# A three-stranded minibinder on an Hsp90-activator family protein

## The target surface

The binder covers a mixed surface on an Activator of Hsp90 ATPase 1 family protein from Brevibacillus: one β-strand and the two helices that follow it. The strand offers backbone groups for pairing. The helices offer mostly leucine, isoleucine and alanine, with charged residues scattered among them.

All structures and binding outcomes here are computed, not measured in an experiment.

Target sequence: METVMHEGKAYKKVERHAKEGDKFVLYTGGSALLTGGKIYEIKRFDYAGDPQIIDDDGDEYDLCTSAYYSVLEPVESSGTITVLSVTPPTEKTYTLVVSDSFLAKAAEALAKAGNDALSELITEIRQQ

Starting binder, 64 residues: SSDRLYLIKIMQYYKDGNLVARVTIKDLETGRSATLKVEKPPGMSDEEFESRPENFGAILLKEQ

A model of the two together, with the target as the first chain:
């Protein structure tokens, strides 16, 4: 039974999937874009019901696996506002809009270059 | 069919002094998305990591 303070309020950490109405999660996993022990605000839920947060680089992040976070449930209390995160340094971000035919060629090129993981990701998302 | 569009977001940033790449591909018609994240292996240079096929952005920026 563990409580955390966020923005002057106390929350109870609960290991469950986030759902509509939840506001914050405490990340407990290992990631280059998220910090273990950091609280993230849920901005929205996608079509699959997964919470979307803003990662340390300022981009939307799909928290699709609840094994890596705890939901913060409010507990009545008063407290001190504590800043838990700051905007990280600007990172290199590339955003492209591409056609299906481009992705097919990219998957082929990636496989030839030995990047099977990314090639398979492209192939999977194209199956619709 | 050939007009189906996808959004690709490629992020490169440093975590604890180590380079990381995150590639997200989103189907703009359905909203489905998938993400691949790769941390630079120990002992690899930043330049080598950025040029490897595992970094989708490096391949796209290199131009064929």
């Amino acid at each position: 039974m563990e409580t955390v303070m966020h923005e002057g309020k106390a929350y109870k950490k609960v290991e469950r999937h986030a759902k509509e109405g939840d506001k914050f999660v405490l990340y407990t996993g290992g990631s280059a874009l998220l910090t273990g022990g950091k609280i993230y605000e849920i901005k929205r839920f996608d079509y699959a019901g997964d919470p979307q947060i803003i990662d340390d680089d300022g981009d939307e992040y799909d928290l699709c696996t609840s094994a890596y976070y705890s939901v913060l449930e409010p507990v009545e209390s008063s407290g001190t506002i504590t800043v838990l995160s700051v905007t990280p340094p600007t990172e290199k971000t590339y955003t492209l809009v591409v056609s299906d035919s481009f992705l097919a060629k990219a998957a082929e090129a990636l496989a030839k270059a030995g990047n099977d993981a990314l090639s398979e990701l492209i192939t999977e998302i194209r199956q619709q | 069919s050939s007009d189906r569009l996808y959004l690709i977001k490629i992020m490169q940033y440093y975590k604890d002094g180590n380079l990381v790449a995150r590639v997200t591909i989103k189907d703009l018609e359905t909203g489905r998305s998938a993400t691949l994240k790769v941390e630079k292996p120990p002992g690899m240079s930043d330049e080598e990591f950025e040029s490897r096929p595992e970094n989708f952005g490096a391949i796209l920026l290199k131009e064929q």

In the starting model, the binder's first strand pairs through its backbone with the target's K92, Y94, L96 and V98. Its second and third strands lie over the target's last helix, and its own second helix reaches the target's F102, A106 and L110. Each candidate below is compared with the parent sequence, meaning the best design up to that point.

## The N-terminal loop and first strand

The first candidate carries D3->E in the N-terminal loop and A34->L in strand 3. Binding-wise, this variant is predicted to be improved. D3 makes no steady target contact, whereas E3 packs against the target's S99, D100 and S101 and hydrogen-bonds to S101, despite sitting near the like charge of D100. L34 keeps A34's contact with L121 and adds E124 and I125. The longer side chains probably help by reaching more of the target, though their shares cannot be separated. Both mutations enter the parent sequence.

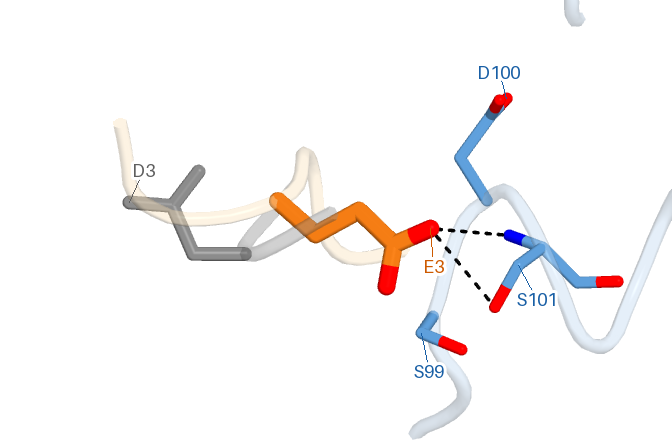
D3->E with the target's S99, D100 and S101; the old side chain is gray, the new one orange and the target residues blue. Here and below, any dashes link polar atoms that lie close in one sampled model; some don't hold up in repeat predictions, and the text doesn't count them.

The next candidate combines E3->D in the loop with L7->R and I8->V in strand 1. Together, these mutations are predicted to have a neutral influence on binding. D3 gives up the contacts with S99, D100 and S101. R7 still packs on the target's T95 and adds a salt bridge with D59. V8 keeps the backbone pairing with L96 but loses I8's packing on V98. Gains and losses may offset one another. The parent sequence stays as it was.

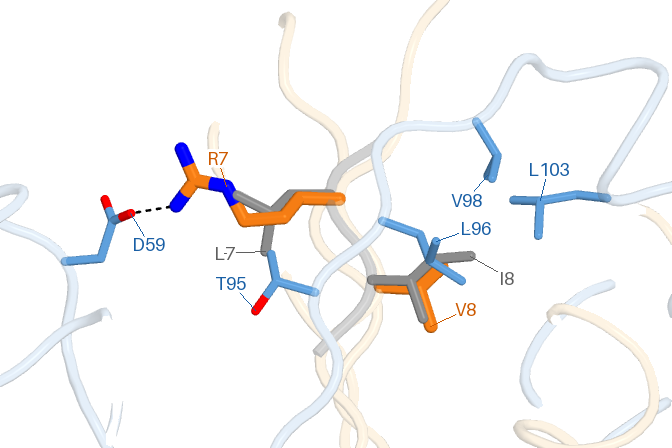
L7->R and I8->V with the target's D59, T95, L96, V98 and L103.

Another candidate brings R4->Q in the loop, Y6->K in strand 1 and V23->M in strand 2. Of the two, the parent sequence is the better predicted binder, by a large margin. In the parent, R4 pairs through its backbone with the target's D100, V23 packs on L118, and Y6 pairs with V98, hydrogen-bonds to D100 and packs on D100, L103, I125 and R126. The variant has no reliable modelled placement, so its new contacts cannot be read. A likely factor is that lysine lacks the aromatic ring that fills this pocket, but the three mutations are not separated. None is kept.

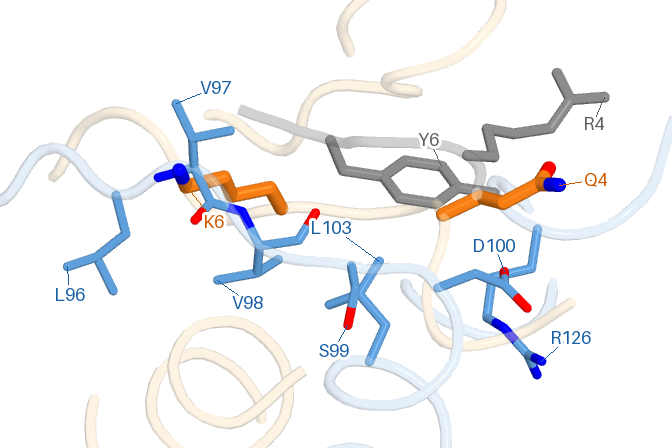
R4->Q and Y6->K with the target's L96, V97, V98, S99, D100, L103 and R126.

## The second helix and the D100 corner

This candidate has E47->A in helix 1, with G57->V and E63->L in helix 2. Its predicted binding outperforms the parent sequence by a large margin. Position 47 touches nothing on the target before or after. V57 gains packing on the target's Y94, which G57 does not contact. E63 only grazes A109, while L63 packs on F102, K105 and A106. Elsewhere, R32 gains a salt bridge with E124. Added nonpolar surface against a largely nonpolar patch is a plausible reason, with no single mutation isolated. All three are carried forward.

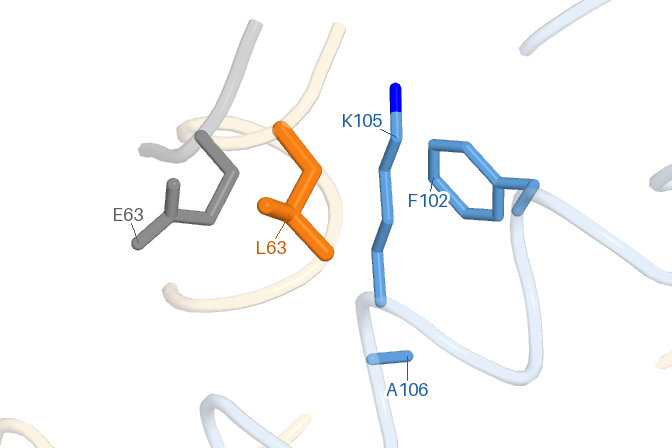
E63->L with the target's F102, K105 and A106.

Next come Y6->F in strand 1 and L63->Q in helix 2. Binding-wise, the variant is predicted to be strongly impaired. F6 keeps the backbone pairing with V98 and all of Y6's packing, but loses the hydrogen bond to the target's D100. Q63 retains F102 and K105 but drops A106. The binder also shifts, and R32 and E50 lose their salt bridges with E124 and K92. The missing hydroxyl and the polar group in a greasy patch may both contribute. The parent sequence is retained.

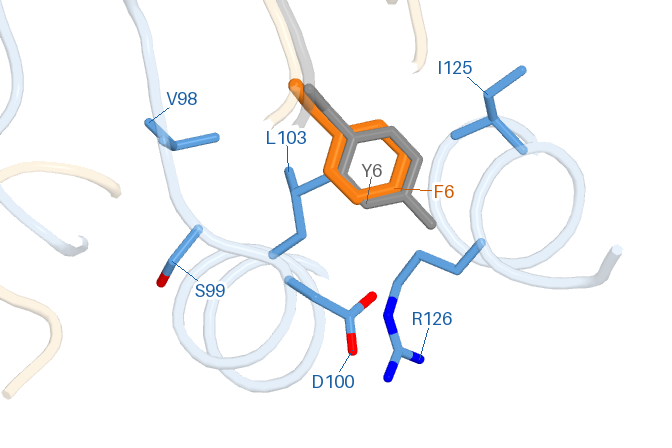
Y6->F with the target's V98, S99, D100, L103, I125 and R126.

## The sheet over the strand and last helix

One candidate pairs two strand 1 mutations, L7->R and I10->L, with R32->K in strand 3. This combination is predicted to disfavor binding strongly. R7 forms salt bridges with the target's D57 and D59, and L10 preserves both the pairing with Y94 and the packing on it. K32, however, loses R32's salt bridge with E124 and its hydrogen bond to that residue's backbone, leaving only light contact with I125 and Q128. The loss at position 32 is the clearest visible cost, though its share is unproven. The parent sequence does not change.

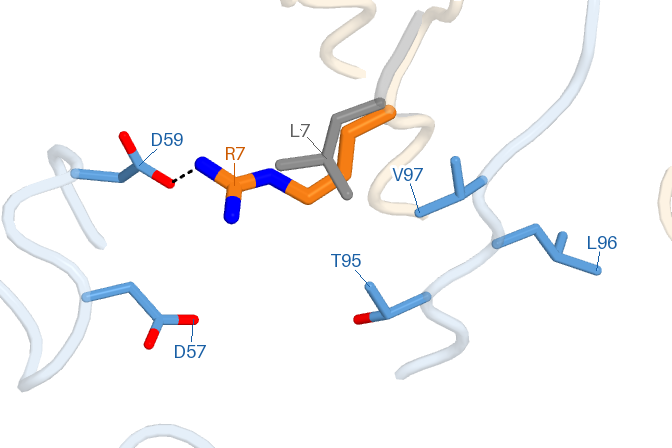
L7->R with the target's D57, D59, T95, L96 and V97.

A further candidate contains S2->P in the N-terminal loop, L7->E in strand 1, K26->R in strand 2 and L36->Q in strand 3. Of the two, the variant is the better predicted binder. Positions 2 and 26 make no steady target contact in either model. E7 still packs on the target's T95, while Q36 only brushes A117, L118 and L121, where L36 packs on the first two. These contacts do not explain the gain. All four mutations join the parent sequence.

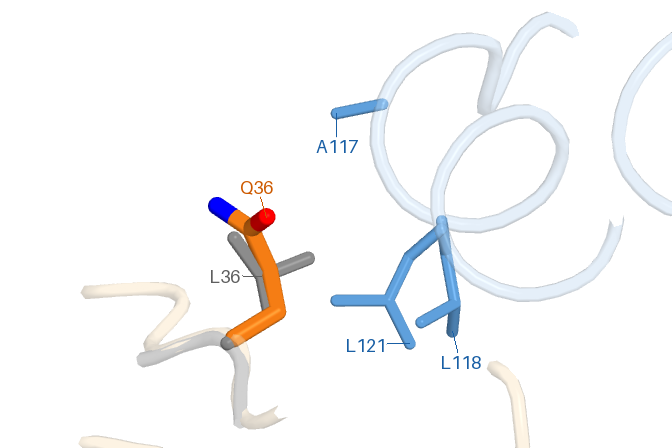
L36->Q with the target's A117, L118 and L121.

The following candidate holds E3->D in the loop, K15->R in strand 1, D27->N in strand 2 and L34->F in strand 3. Its predicted binding parallels that of the parent sequence. D3 again loses the contacts with S99, D100 and S101, and N27 trades a hydrogen bond to the target's Q128 for light contact. Position 15 touches nothing. F34 keeps L121 and I125, gives up E124 and adds L118 and I122. The larger nonpolar ring may compensate for the losses. These mutations are not adopted.

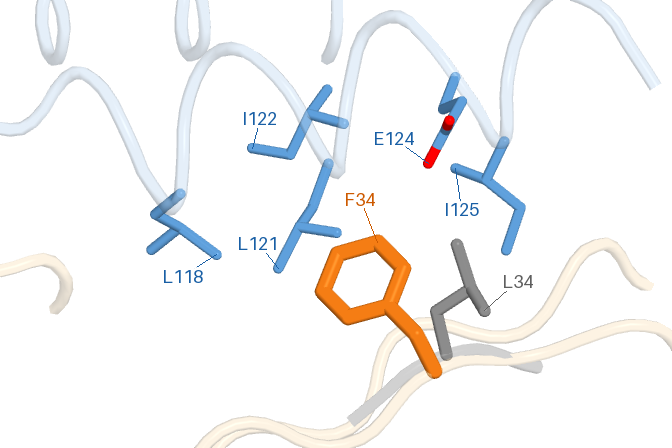
L34->F with the target's L118, L121, I122, E124 and I125.

Another set is I8->V in strand 1, K37->E in strand 3 and E54->A in the loop before helix 2. Binding-wise, the variant is predicted to be strongly impaired. V8 pairs with L96 as I8 does but loses packing on the target's V98 and L103. A54 keeps the packing on A113 and its backbone hydrogen bond to N115, and position 37 makes no contact. The smaller side chain at position 8 may matter, yet I8->V also appears in a neutral candidate, so it is not a complete explanation. The parent sequence stands.

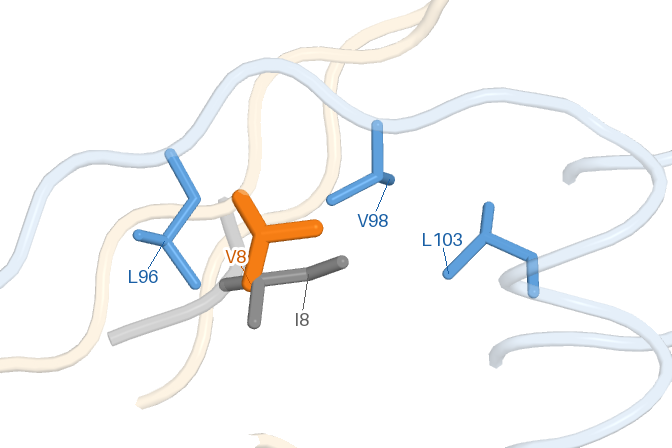
I8->V with the target's L96, V98 and L103.

Here the mutations are Y6->W in strand 1, R22->E and I25->V in strand 2, and L28->M in the adjoining loop. Together they are predicted to have a neutral influence on binding. W6 keeps the backbone pairing and packing of Y6 and adds a hydrogen bond to the target's D100. V25 exchanges I25's contacts with L121, I122 and I125 for L103. M28 packs on V97 as L28 does, and position 22 touches nothing. A second large aromatic evidently suits position 6 in the model. The parent sequence is unchanged.

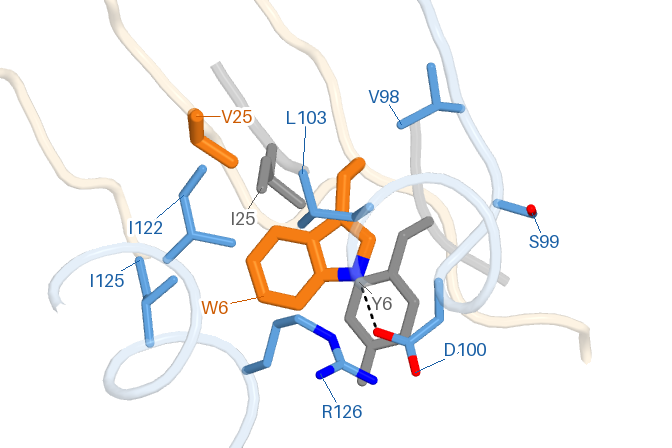
Y6->W and I25->V with the target's V98, S99, D100, L103, I122, I125 and R126.

This candidate joins R4->E in the N-terminal loop, I8->M in strand 1, D27->Y in strand 2 and E54->A in the loop before helix 2. Of the two, the parent sequence is much the better predicted binder. E4 retains the backbone pairing with D100 but places a like charge near it. M8 loses the target's V98 and L103, and Y27 swaps a hydrogen bond to Q128 for packing. With the binder shifted, A54 loses A113 and N115. Charge repulsion is one possible contributor among several. No mutation is retained.

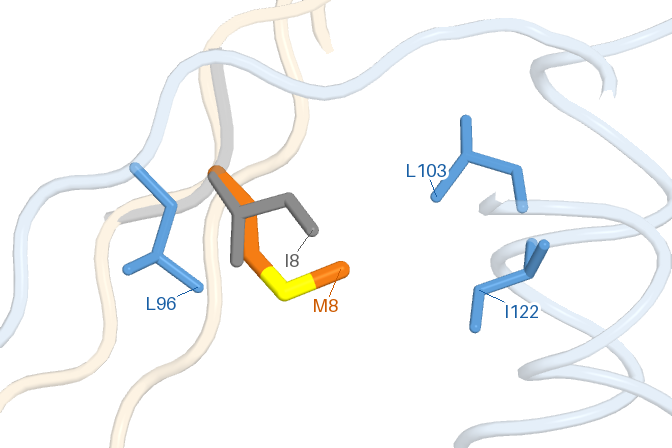
I8->M with the target's L96, L103 and I122.

## The paired strand and the Y94 patch

The mutations here are L5->M and Q12->N in strand 1 and V57->E in helix 2. The variant's predicted binding underperforms the parent sequence. M5 keeps the target's V97 and adds V98 and S99, and N12 maintains the backbone pairing with K92. E57 still packs on Y94 and gains a hydrogen bond to it, but E50 loses its salt bridge with K92. That lost charge pairing is a plausible cost. The parent sequence remains.

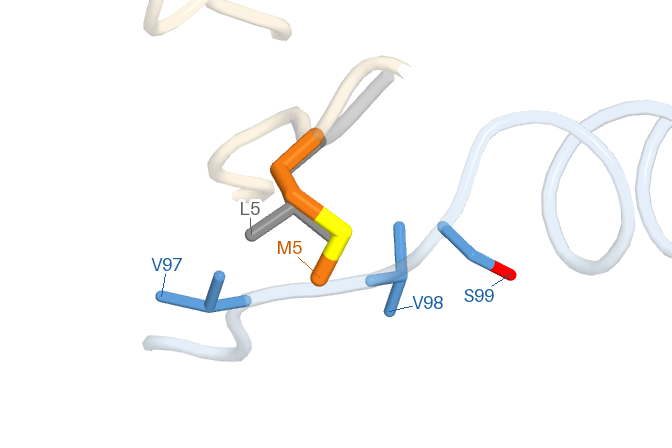
L5->M with the target's V97, V98 and S99.

Three tyrosines define another candidate: I10->Y in strand 1, T30->Y in a loop and L60->Y in helix 2. Binding-wise, it is predicted to be strongly impaired. Y10 keeps I10's pairing with Y94 and packing on it. Y60 keeps L96 and F102 and adds V98, while Y30 loses a light touch on Q128. The binder shifts, however, and R32 and F56 lose packing on the target's I125 and I122. Extra bulk may be hard to fit here. The parent sequence is kept.

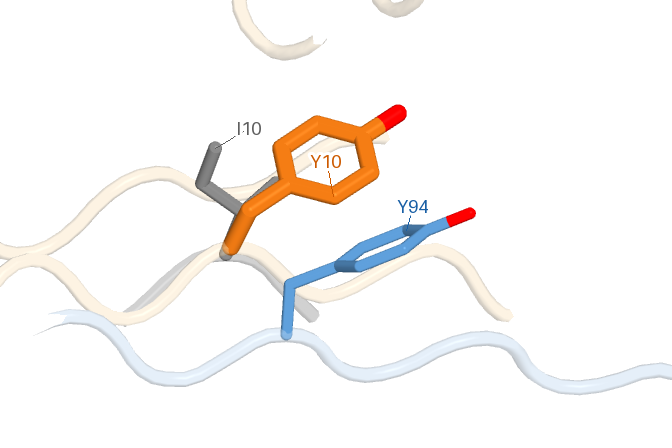
I10->Y with the target's Y94.

Next are R32->Y and T35->V, both in strand 3. This pair is predicted to disfavor binding strongly. Y32 packs on the target's I125 and Q128 but loses R32's hydrogen bonds to the backbones of E124 and Q127. Position 35 grazes L121 either way. The binder also shifts, costing E50 its salt bridge with K92. Tyrosine lacks arginine's charge and reach, a likely reason for the drop. Neither mutation is carried on.

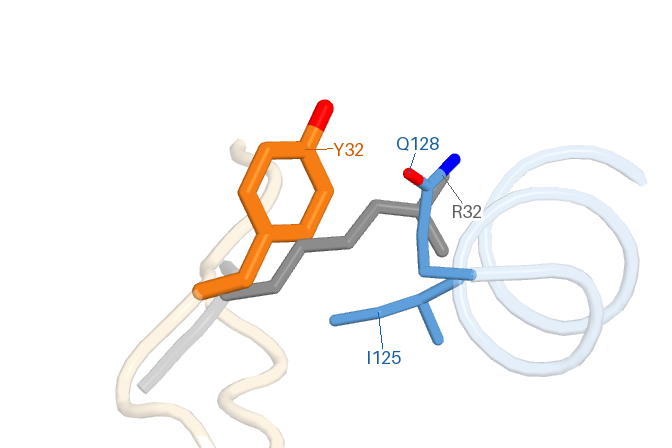
R32->Y with the target's I125 and Q128.

A different candidate has I10->H in strand 1, D16->R in a loop and I59->V in helix 2. Of the two, the parent sequence is by far the better predicted binder. H10 keeps the backbone pairing with Y94 but loses the packing, and V59 holds L110 while losing A109. R16 gains a salt bridge with the target's D50 and a hydrogen bond to the backbone of A48. Those polar gains apparently do not repay the lost nonpolar contact. The parent sequence holds.

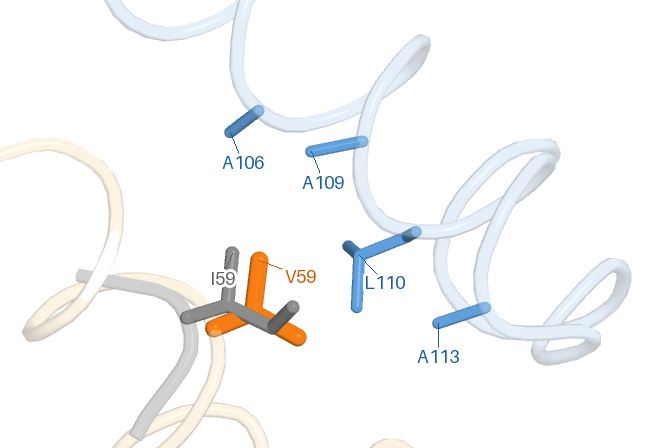
I59->V with the target's A106, A109, L110 and A113.

## Combined changes across the contact surface

One candidate spans E3->D in the loop, L5->E and Q12->T in strand 1, and R32->K in strand 3. Its predicted binding falls far below the parent sequence. The parent packs L5 on the target's V97, pairs Q12 with K92, and uses R32 to hydrogen-bond to the backbones of E124 and Q127. The variant cannot be placed dependably, so its contacts are unknown. A charged glutamate against V97 is a reasonable suspect, not an isolated cause. The parent sequence stays in place.

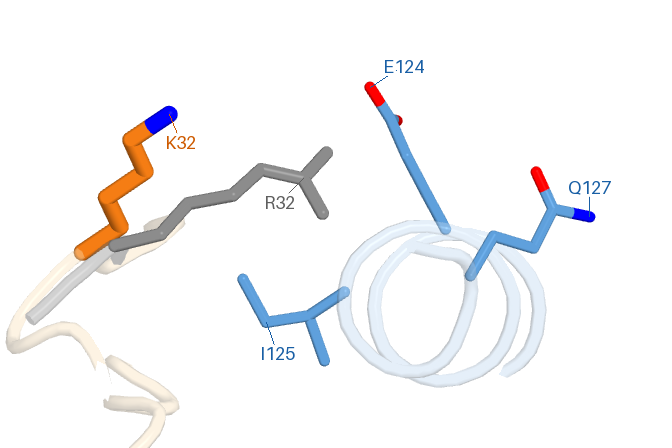
R32->K with the target's E124, I125 and Q127.

Two mutations follow, I10->W in strand 1 and D27->N in strand 2. Binding-wise, the variant is predicted to be strongly impaired, and its modelled position is unreliable. In the parent, I10 pairs with Y94 and packs on it, and D27 hydrogen-bonds to the target's Q128. Because D27->N also occurs in a neutral candidate, the much larger tryptophan is the likelier problem. Neither replaces the parent residue.

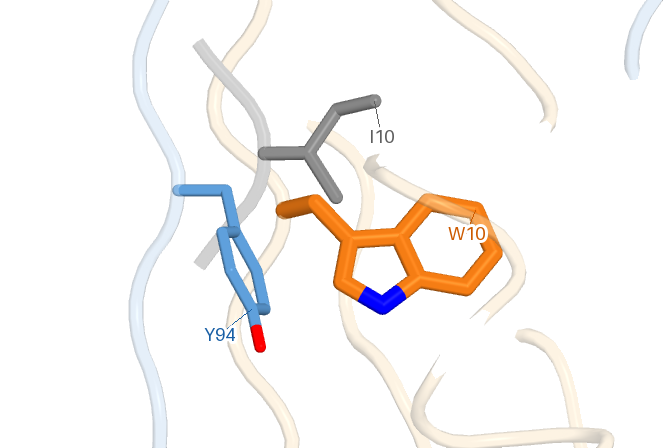
I10->W with the target's Y94.

This candidate combines E7->Q and Y14->W in strand 1, R22->K in strand 2 and L63->V in helix 2. Together they are predicted to disfavor binding strongly. Q7 still packs on the target's T95, W14 on P89, and V63 on F102, K105 and A106, while K22 gains only light contacts. Elsewhere, E54 loses A113 and N115 but gains a salt bridge with K92, and F56 loses I122. The mutated positions themselves do not explain so large a drop. The parent sequence is preserved.

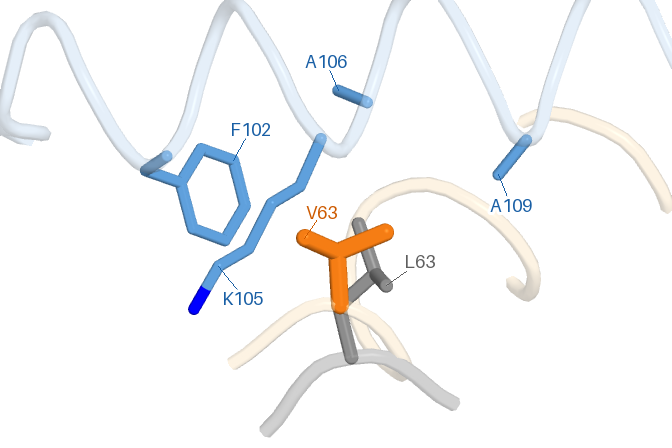
L63->V with the target's F102, K105, A106 and A109.

Another candidate has Q12->N in strand 1, R32->Y in strand 3, E54->W in the loop before helix 2 and F56->Y in helix 2. Of the two, the parent sequence is again far better in the predictions. There, E54 packs on the target's A113 and forms a backbone hydrogen bond to N115, and F56 packs on L110, L118 and I122. The variant gives no trustworthy arrangement to compare. Tyrosine's hydroxyl in F56's nonpolar site may be unwelcome, but four mutations changed together. None is accepted.

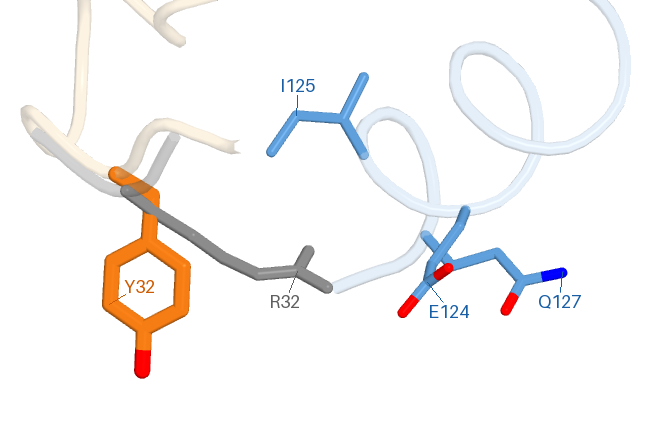
R32->Y with the target's E124, I125 and Q127.

## The overall best design

The best design is the one containing S2->P, D3->E, L7->E, K26->R, A34->L, L36->Q, E47->A, G57->V and E63->L. It is predicted to bind far better than the starting binder.

Final binder: SPERLYEIKIMQYYKDGNLVARVTIRDLETGRSLTQKVEKPPGMSDAEFESRPENFVAILLKLQ

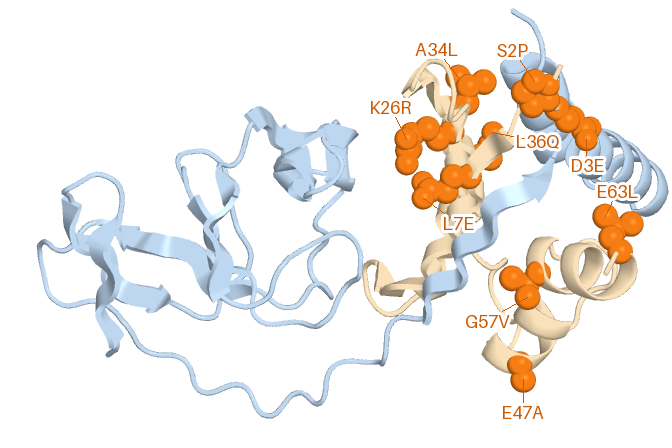
The whole final complex, with the target pale blue, the binder pale orange and the side chains that differ from the start as orange spheres.

## What this target wants from a binder

The predictions favor a first strand that pairs with the target's K92 to D100 stretch and carries suitable side chains. Position 6 wants a large aromatic: tyrosine and tryptophan both serve, while phenylalanine and lysine appear only in much weaker combinations. Isoleucine is the safest choice at positions 8 and 10. Valine at 8 gives mixed results, and leucine, tyrosine, histidine and tryptophan at 10 all occur in strongly impaired variants, always with other mutations. Glutamate at 3 makes useful contacts with S99 to S101, though aspartate is tolerated in two neutral combinations.

Over the last helix, position 34 suits a large nonpolar side chain, either leucine or phenylalanine. Arginine at 32 looks important, since every variant with lysine or tyrosine there falls far behind. In helix 2, the predictions favor nonpolar residues facing Y94, F102, A106 and L110: valine at 57, leucine at 60 and 63, phenylalanine at 56 and isoleucine at 59.

The choices to avoid are acidic residues at 4, 5 and 57, and polar or oversized replacements within the nonpolar patches. These cautions remain tentative because no mutation was tested alone. Keeping the backbone pairing is not enough by itself: several variants preserve it and are still predicted to bind much worse.